Side-chain substitutions in a minibinder designed against a bacterial transglutaminase

Target, a bacterial transglutaminase or one domain of it: MKTVSNVDISAGIKRHIATERRKSADKKFHVNYRGKNLALDLIRVHDDRLSSLGGGKYFACVDMKAADGTVYDIDFVMAGQAGSMTVTETSVHKINGKPLYNWKEQGGSWKKVRVS

Starting minibinder, 73 residues: NYKQEVEDVVELMLKEINNYLKAREYELAYKEARRVERYWKEQGMGPGPVYTKMKKLAGKAYRIYAKVKLLQQ

In silico complex, binder last:
Amino acid sequence: MKTVSNVDISAGIKRHIATERRKSADKKFHVNYRGKNLALDLIRVHDDRLSSLGGGKYFACVDMKAADGTVYDIDFVMAGQAGSMTVTETSVHKINGKPLYNWKEQGGSWKKVRVS
Amino acid sequence: NYKQEVEDVVELMLKEINNYLKAREYELAYKEARRVERYWKEQGMGPGPVYTKMKKLAGKAYRIYAKVKLLQQ
């Protein structure tokens, strides 16, 4: 049984993004945020932030751009194995570099702590 | 089909390489170029239009990074 690498996580999130783009009429990646449907293009996956969360879960952080030029940092949580990963959580982390929450390790697990 | 899925992932990797080059992130472009070629090989993919595009862009990223490294001596 093969260990999931950062390369596997990166390929997994790109596979997810490509699949969602293929399904959409405008060939954009769509994220619902505060009741609005964002239509986004990939800028980059942050390879330096790819990580295992334990328990078969994995983290990816991705920059994406809307048509109006707004840059969204999107956090993804994934589960599964190399070549067969599924996104289980999607959340808007930053808008134009300004975080909406921070990740904090508390009691051996990672939690989102909203920025006030 | 799985071949189209692989090609779609590769197209996103090529988009990233282009974005890195535009941002003058030459080491990141180089690293992604290495990854896309490995991914293509590991998925058992062969020649075709996407392959040609990949090889051309990866070669560009390699040549630019080589020049950048030379100028840093």

The site comprised a helical face of the target, bearing Lys14, Arg15, Arg21 and Arg22, and a strand from Leu42 to Val45, with Asp47 in the following loop. The binder met it mainly with helix 1 and partly with helix 2. All structures and effects on binding described here came from computation, and none was measured. Each step mutated the best binder so far, called the template, and was compared with it.

The first step was Lys53Arg, at a helix 3 lysine with no lasting target contact. With this mutation present, the binder's predicted hold stayed about the same, and the template was retained. The arginine made no stable contact either, as might be expected of a like-for-like exchange away from the interface.

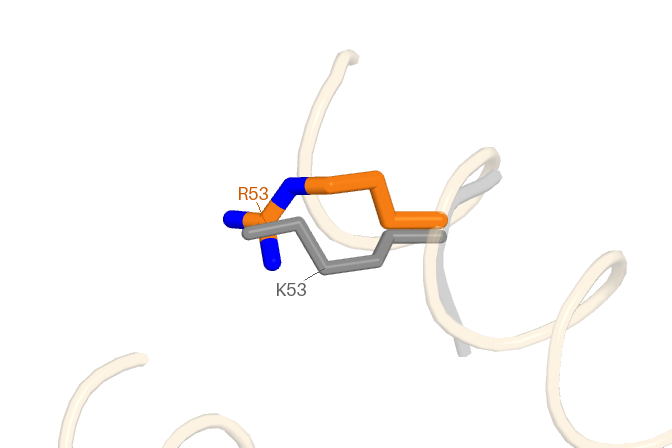
Lys53Arg, with the old side chain in gray and the new in orange; target residues, blue in close-ups, are too distant to be drawn. Only one of the repeated predictions is pictured each time, with dashes for its possible hydrogen bonds; some don't hold up in repeat predictions, and the text doesn't count them.

Val9Trp replaced a helix 1 valine that rested against target Lys14 and Arg15. The binder ended up with far weaker predicted binding. It could not be placed reliably on the target, probably because a space suited to valine could not take an indole ring.

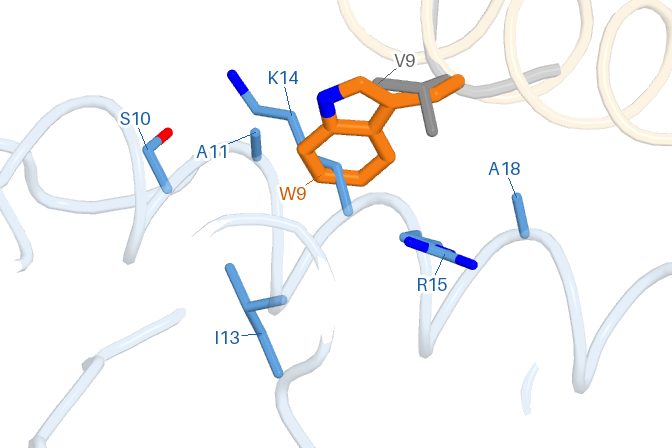
Val9Trp laid onto the template's pose, with target Ala11, Lys14, Arg15 and Ala18.

Asp8Arg changed a helix 1 aspartate that formed a salt bridge with target Arg22. Grafting it onto the template greatly loosened the modelled grip. No dependable binding arrangement emerged, and the likely cause was that an attractive charge pair had become a repulsive one.

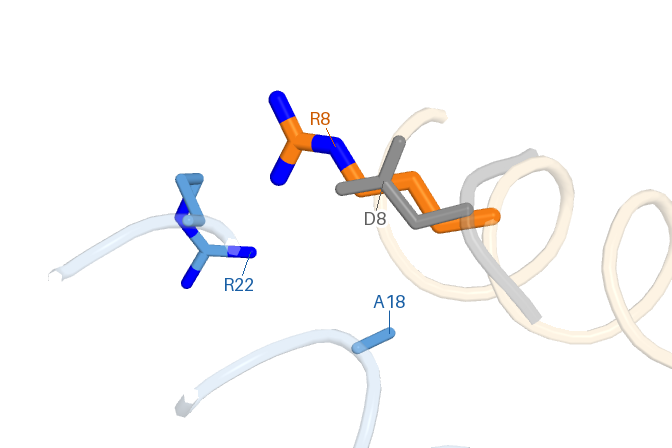
Asp8Arg beside target Ala18 and Arg22.

Leu12Tyr + Arg35Ala altered both contacting helices. Binder Leu12 had nestled among target Lys14, Ile17, Ala18, Arg21 and Leu42, while binder Arg35 had paired with target Asp47. With both mutations present, the predicted hold was far looser. The binder's position became uncertain. A large, partly polar ring may have fitted the leucine's pocket poorly, but the two effects were not separated.

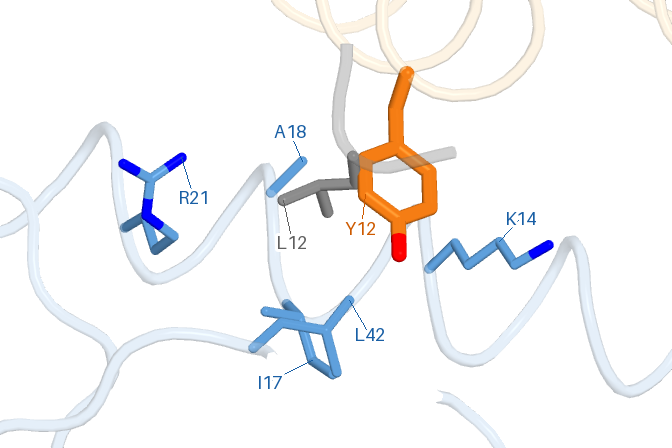
Leu12Tyr among target Lys14, Ile17, Ala18, Arg21 and Leu42.

Asn19Ile exchanged a helix 1 asparagine that hydrogen-bonded to the backbone of target Ile43. This variant came out binding far worse in the prediction. No well-defined complex was obtained. An amide can satisfy the exposed backbone of a strand whereas a hydrocarbon side chain cannot, so this bond probably helped to locate the helix.

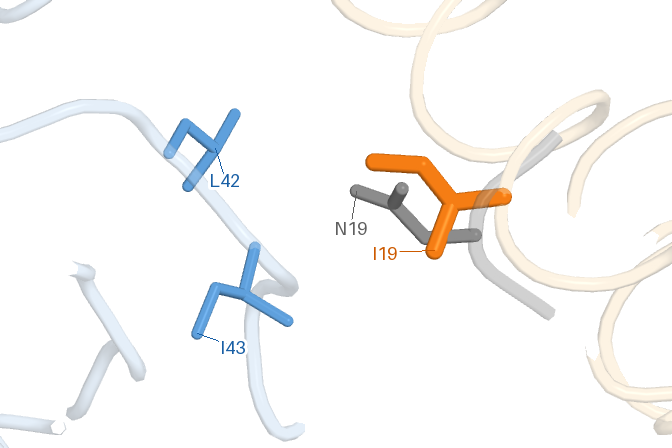
Asn19Ile next to target Leu42 and Ile43.

Arg35Gln changed only the helix 2 arginine that formed the salt bridge with target Asp47. Placing it on the template improved the predicted grip, and the variant became the new template. Gln35 only grazed target Val7 and Asp47, so its contacts did not explain the gain. Removing a positive charge near a largely basic surface may have been worth more than the salt bridge.

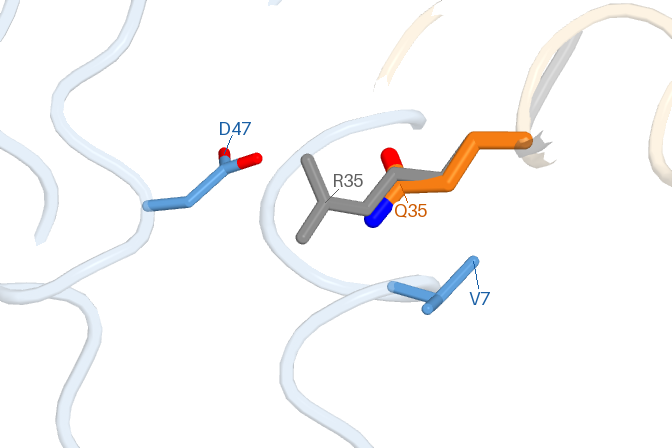
Arg35Gln with target Val7 and Asp47.

Asp8Gln + Glu16Trp replaced two acids on helix 1. Binder Asp8 had paired with target Arg22. Binder Glu16 had paired with target Lys14, lain against Leu42 and Arg44, and hydrogen-bonded to the Val45 backbone. Once both mutations were present, the computed hold loosened greatly. The variant had no trustworthy placement. Lost charge pairing and the bulk of tryptophan were plausible causes, though neither mutation could be singled out.

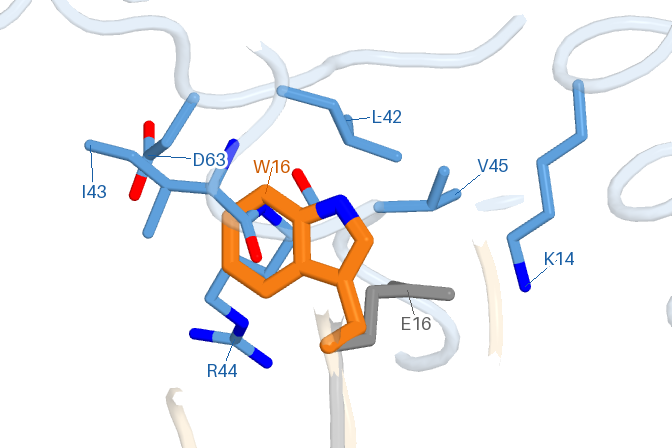
Glu16Trp laid onto the template's pose, with target Lys14, Leu42, Arg44 and Val45.

Lys53Arg was then made in the template carrying Gln35, where the lysine still had no regular target partner. The binder was predicted to bind about as well as before, and the mutation was not kept. Arg53 again stayed out of the interface, suggesting that either basic side chain served equally there.

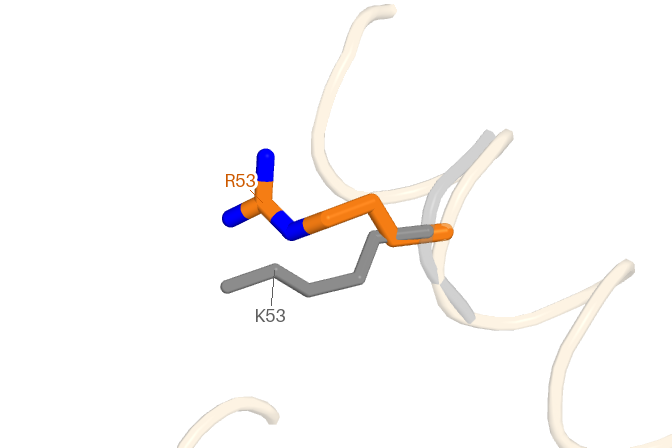
Lys53Arg, with no target residue near enough to be drawn.

Tyr2Phe + Gly59Ala changed residues in helices 1 and 3, neither in sustained contact with the target. Grafting the pair onto the template improved its modelled grip, and both were carried forward. The new residues also lacked stable target contacts. Alanine favors a helix more than glycine does, and phenylalanine is less polar than tyrosine, so a steadier fold was one possible reason. The contribution of each remained unknown.

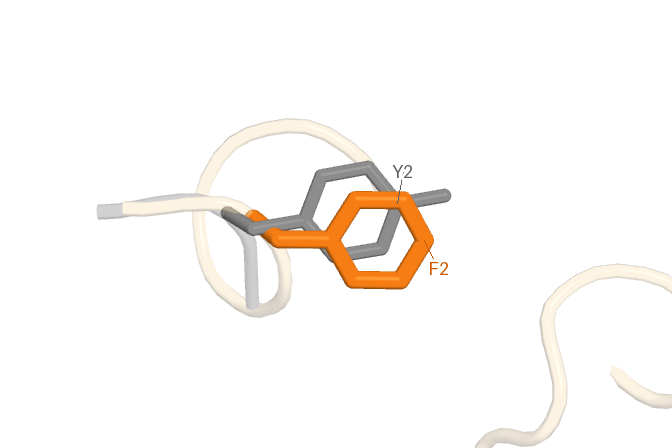
Tyr2Phe, with no target residue within drawing distance.

Gln4Phe + Leu12Trp put two aromatic residues on helix 1. Binder Gln4 had only brushed target Arg22, whereas Leu12 occupied the pocket between the target's helix and strand. In the presence of both, the predicted hold was far weaker. No reliable complex was modelled. Crowding at position 12 would fit both this result and the earlier one with tyrosine, although each involved a second mutation.

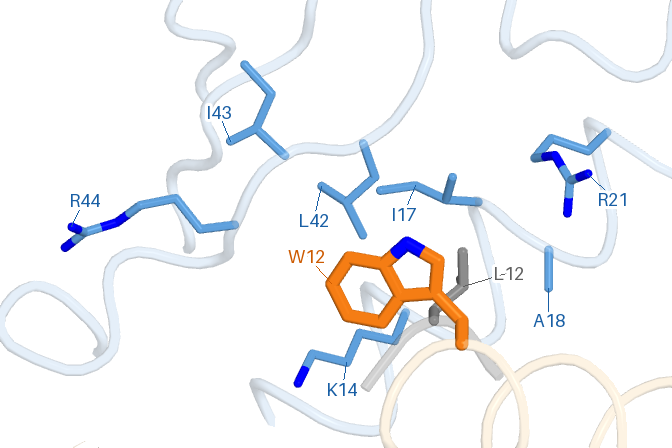
Leu12Trp among target Lys14, Ile17, Ala18, Arg21 and Leu42.

Tyr39Glu replaced a helix 2 tyrosine in light contact with target Ala11 and Arg15. The binder ended up with much poorer computed binding. Its placement was unresolved, and such slight contacts did not readily explain so large a loss. The ring may have covered the interface edge or supported the binder's own helices, roles that an acid could not fill even near a target arginine.

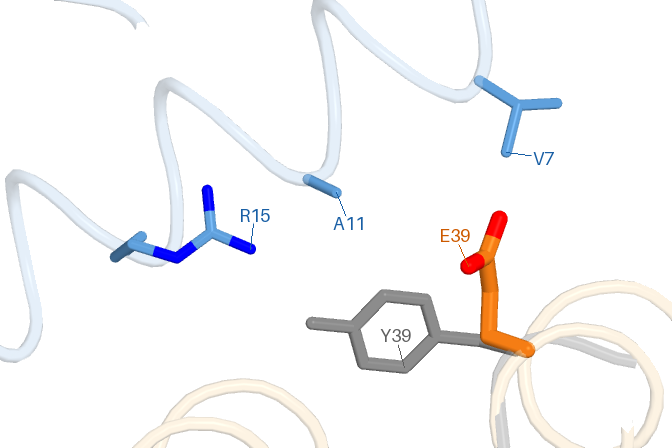
Tyr39Glu laid onto the template's pose, with target Val7, Ala11 and Arg15.

Lys15Gln + Val50Lys came next. Binder Lys15, in helix 1, lay against target Leu42 and near the like-charged Arg21, while Val50, in helix 3, had no persistent target contact. Adding the pair to the template loosened its predicted grip. Gln15 hydrogen-bonded to the backbone of target Leu42, and Lys50 found no steady partner. Either lost packing at position 15 or a charge at the formerly hydrophobic position 50 could have been responsible.

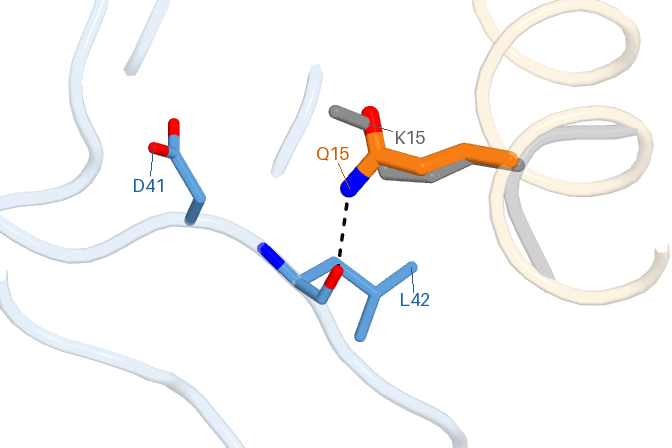
Lys15Gln beside target Asp41 and Leu42.

Leu12Arg changed only the binder leucine surrounded by target Lys14, Ile17, Ala18, Arg21 and Leu42. With arginine present, the modelled hold loosened greatly. The binder took up no clear position. The pocket was lined by nonpolar groups and flanked by positive charges, so a long, cationic side chain probably conflicted with both features.

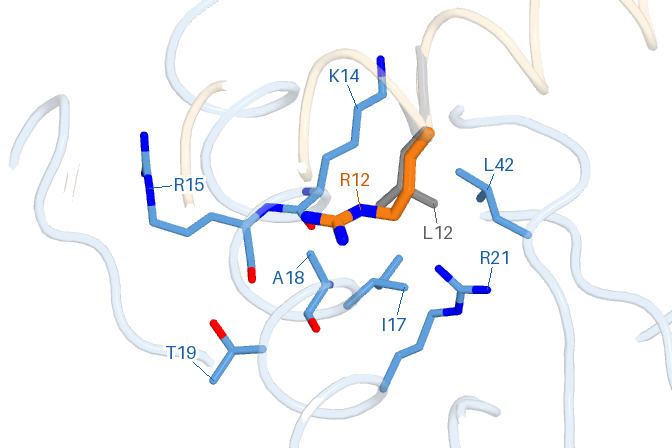
Leu12Arg laid onto the template's pose, with target Lys14, Ile17, Ala18, Arg21 and Leu42.

Tyr20Glu exchanged a helix 1 tyrosine that both lay against target Arg44 and hydrogen-bonded to it. The resulting binder was predicted to bind worse. Glu20 scarcely reached Arg44 and formed no salt bridge. The broad ring apparently offered this arginine more than an opposite charge did.

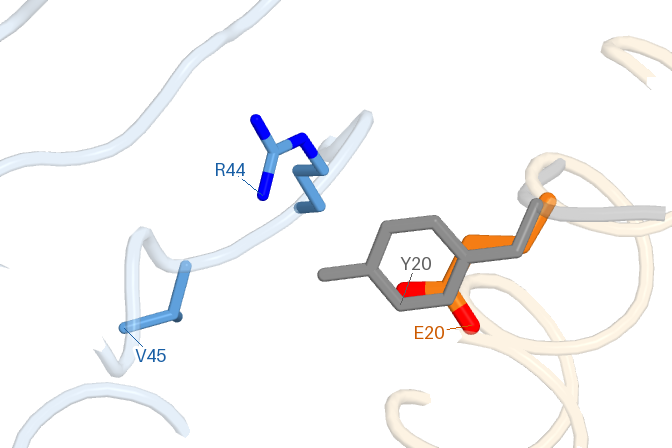
Tyr20Glu with target Arg44 and Val45.

Lys67Leu replaced a helix 3 lysine that had no lasting contact with the target. Grafting it onto the template improved the computed grip, and this variant became the template. Leu67 did not engage the target either, so the effect was presumably indirect. Leucine may have stabilized the binder's helices, or the lower positive charge may have suited the basic site.

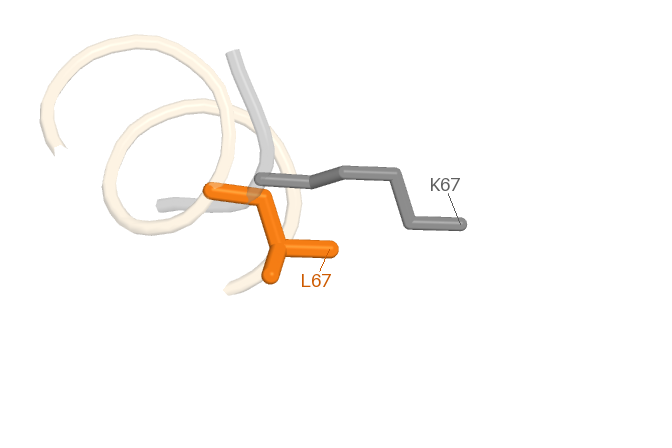
Lys67Leu, with no target residue close enough to appear.

Glu32Pro changed a helix 2 glutamate that formed a salt bridge with target Lys14 while lying near the like-charged Asp47. With proline in place, the predicted hold was far looser. Pro32 made no consistent target contact, and binder Glu16 lost its packing against target Leu42. Besides removing the salt bridge, proline may have distorted the helix.

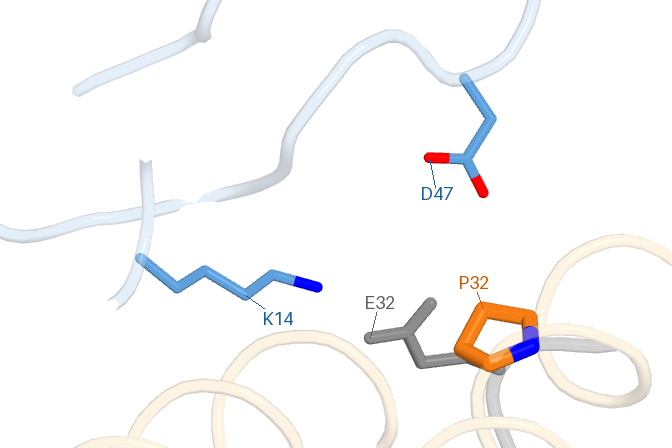
Glu32Pro with target Lys14 and Asp47.

Glu32Leu replaced the same partner of target Lys14 with a hydrophobic residue. The binder again ended up far worse in predicted binding. Leu32 only skimmed Lys14, and binder Lys15 no longer rested on target Leu42. Because leucine sits well in helices, loss of the salt bridge was the simplest explanation covering both mutations at this position.

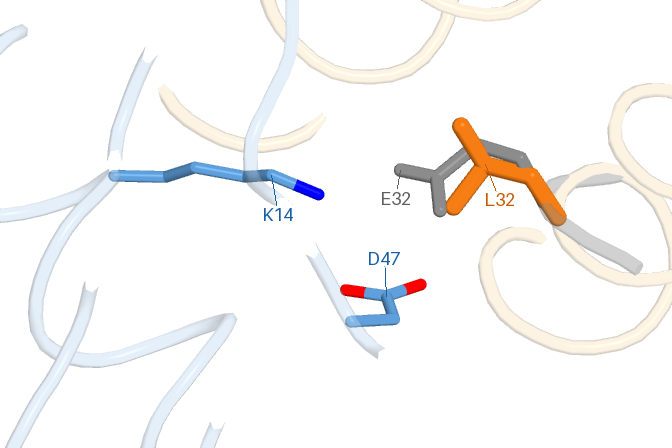
Glu32Leu with target Lys14 and Asp47.

Glu16Ile altered the helix 1 glutamate that linked target Lys14 to the Val45 backbone and lay against Leu42 and Arg44. Introducing it into the template greatly loosened the modelled grip. Ile16 kept the packing but made neither polar interaction. Binder Gln35 gained a hydrogen bond to target Lys14 and lost its contact with Val7, while binder Lys15 came off target Leu42. Packing alone appeared unable to replace the carboxylate.

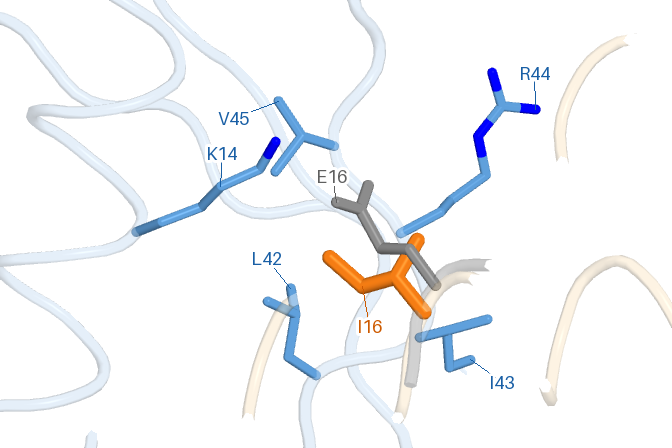
Glu16Ile with target Lys14 and the strand from Leu42 to Val45.

Lys15Gln was then made alone, at the binder lysine lying on target Leu42 near Arg21. With only this mutation present, the predicted hold was about unchanged, and the template was retained. Gln15 again hydrogen-bonded to the Leu42 backbone, which, with the relief of charge repulsion, may have offset the lost packing. This pointed to Val50Lys as the likelier cause of the earlier pair's decline, although the template had since changed.

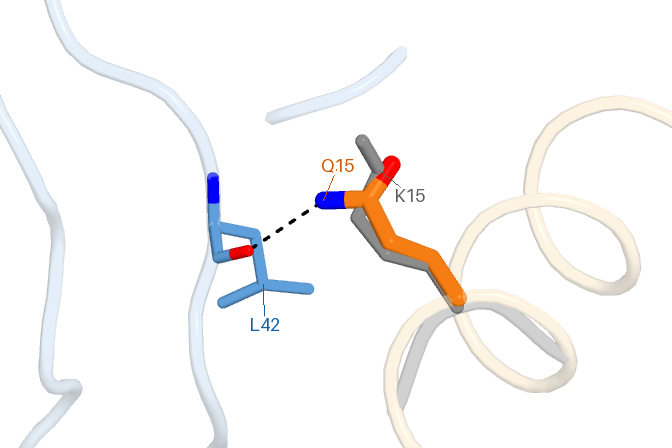
Lys15Gln beside target Leu42.

The best design carried Tyr2Phe + Arg35Gln + Gly59Ala + Lys67Leu. It was predicted to bind far better than the starting design, and its interface was modelled with confidence.

Its sequence was: NFKQEVEDVVELMLKEINNYLKAREYELAYKEARQVERYWKEQGMGPGPVYTKMKKLAAKAYRIYALVKLLQQ

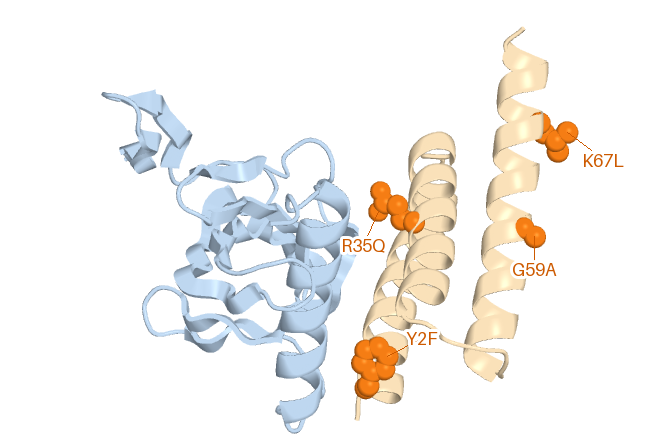
The whole final complex, with the target in pale blue, the binder in pale orange and the side chains that differ from the start as orange spheres.

Overall, the predictions favored a binder that met this basic site with well-placed acids around a compact hydrophobic center. Binder Glu16 and Glu32 both paired with target Lys14, and binder Asp8 paired with target Arg22. Binder Val9, Leu12 and Met13 packed around target Lys14, with Leu12 also reaching Ile17, Ala18 and Leu42. Along the target strand, the favored side chains could hydrogen-bond to backbone, as binder Asn19 did at Ile43 and Glu16 at Val45, while position 15 accepted lysine or glutamine. Tyrosine was preferred to glutamate at binder position 20, against target Arg44, and at position 39, which in the final model lay on target Ala11 and hydrogen-bonded to Arg15. At binder position 35, a neutral glutamine resting on target Val7 was preferred to arginine.

The predictions disfavored bulky rings at binder position 9 and probably 12, positive charge at 8 or 12, and nonpolar replacements at 16, 19 or 32. They favored keeping those central contacts intact, with gains coming from changes at the edge or away from the interface that removed positive charge or plausibly steadied the binder's helices.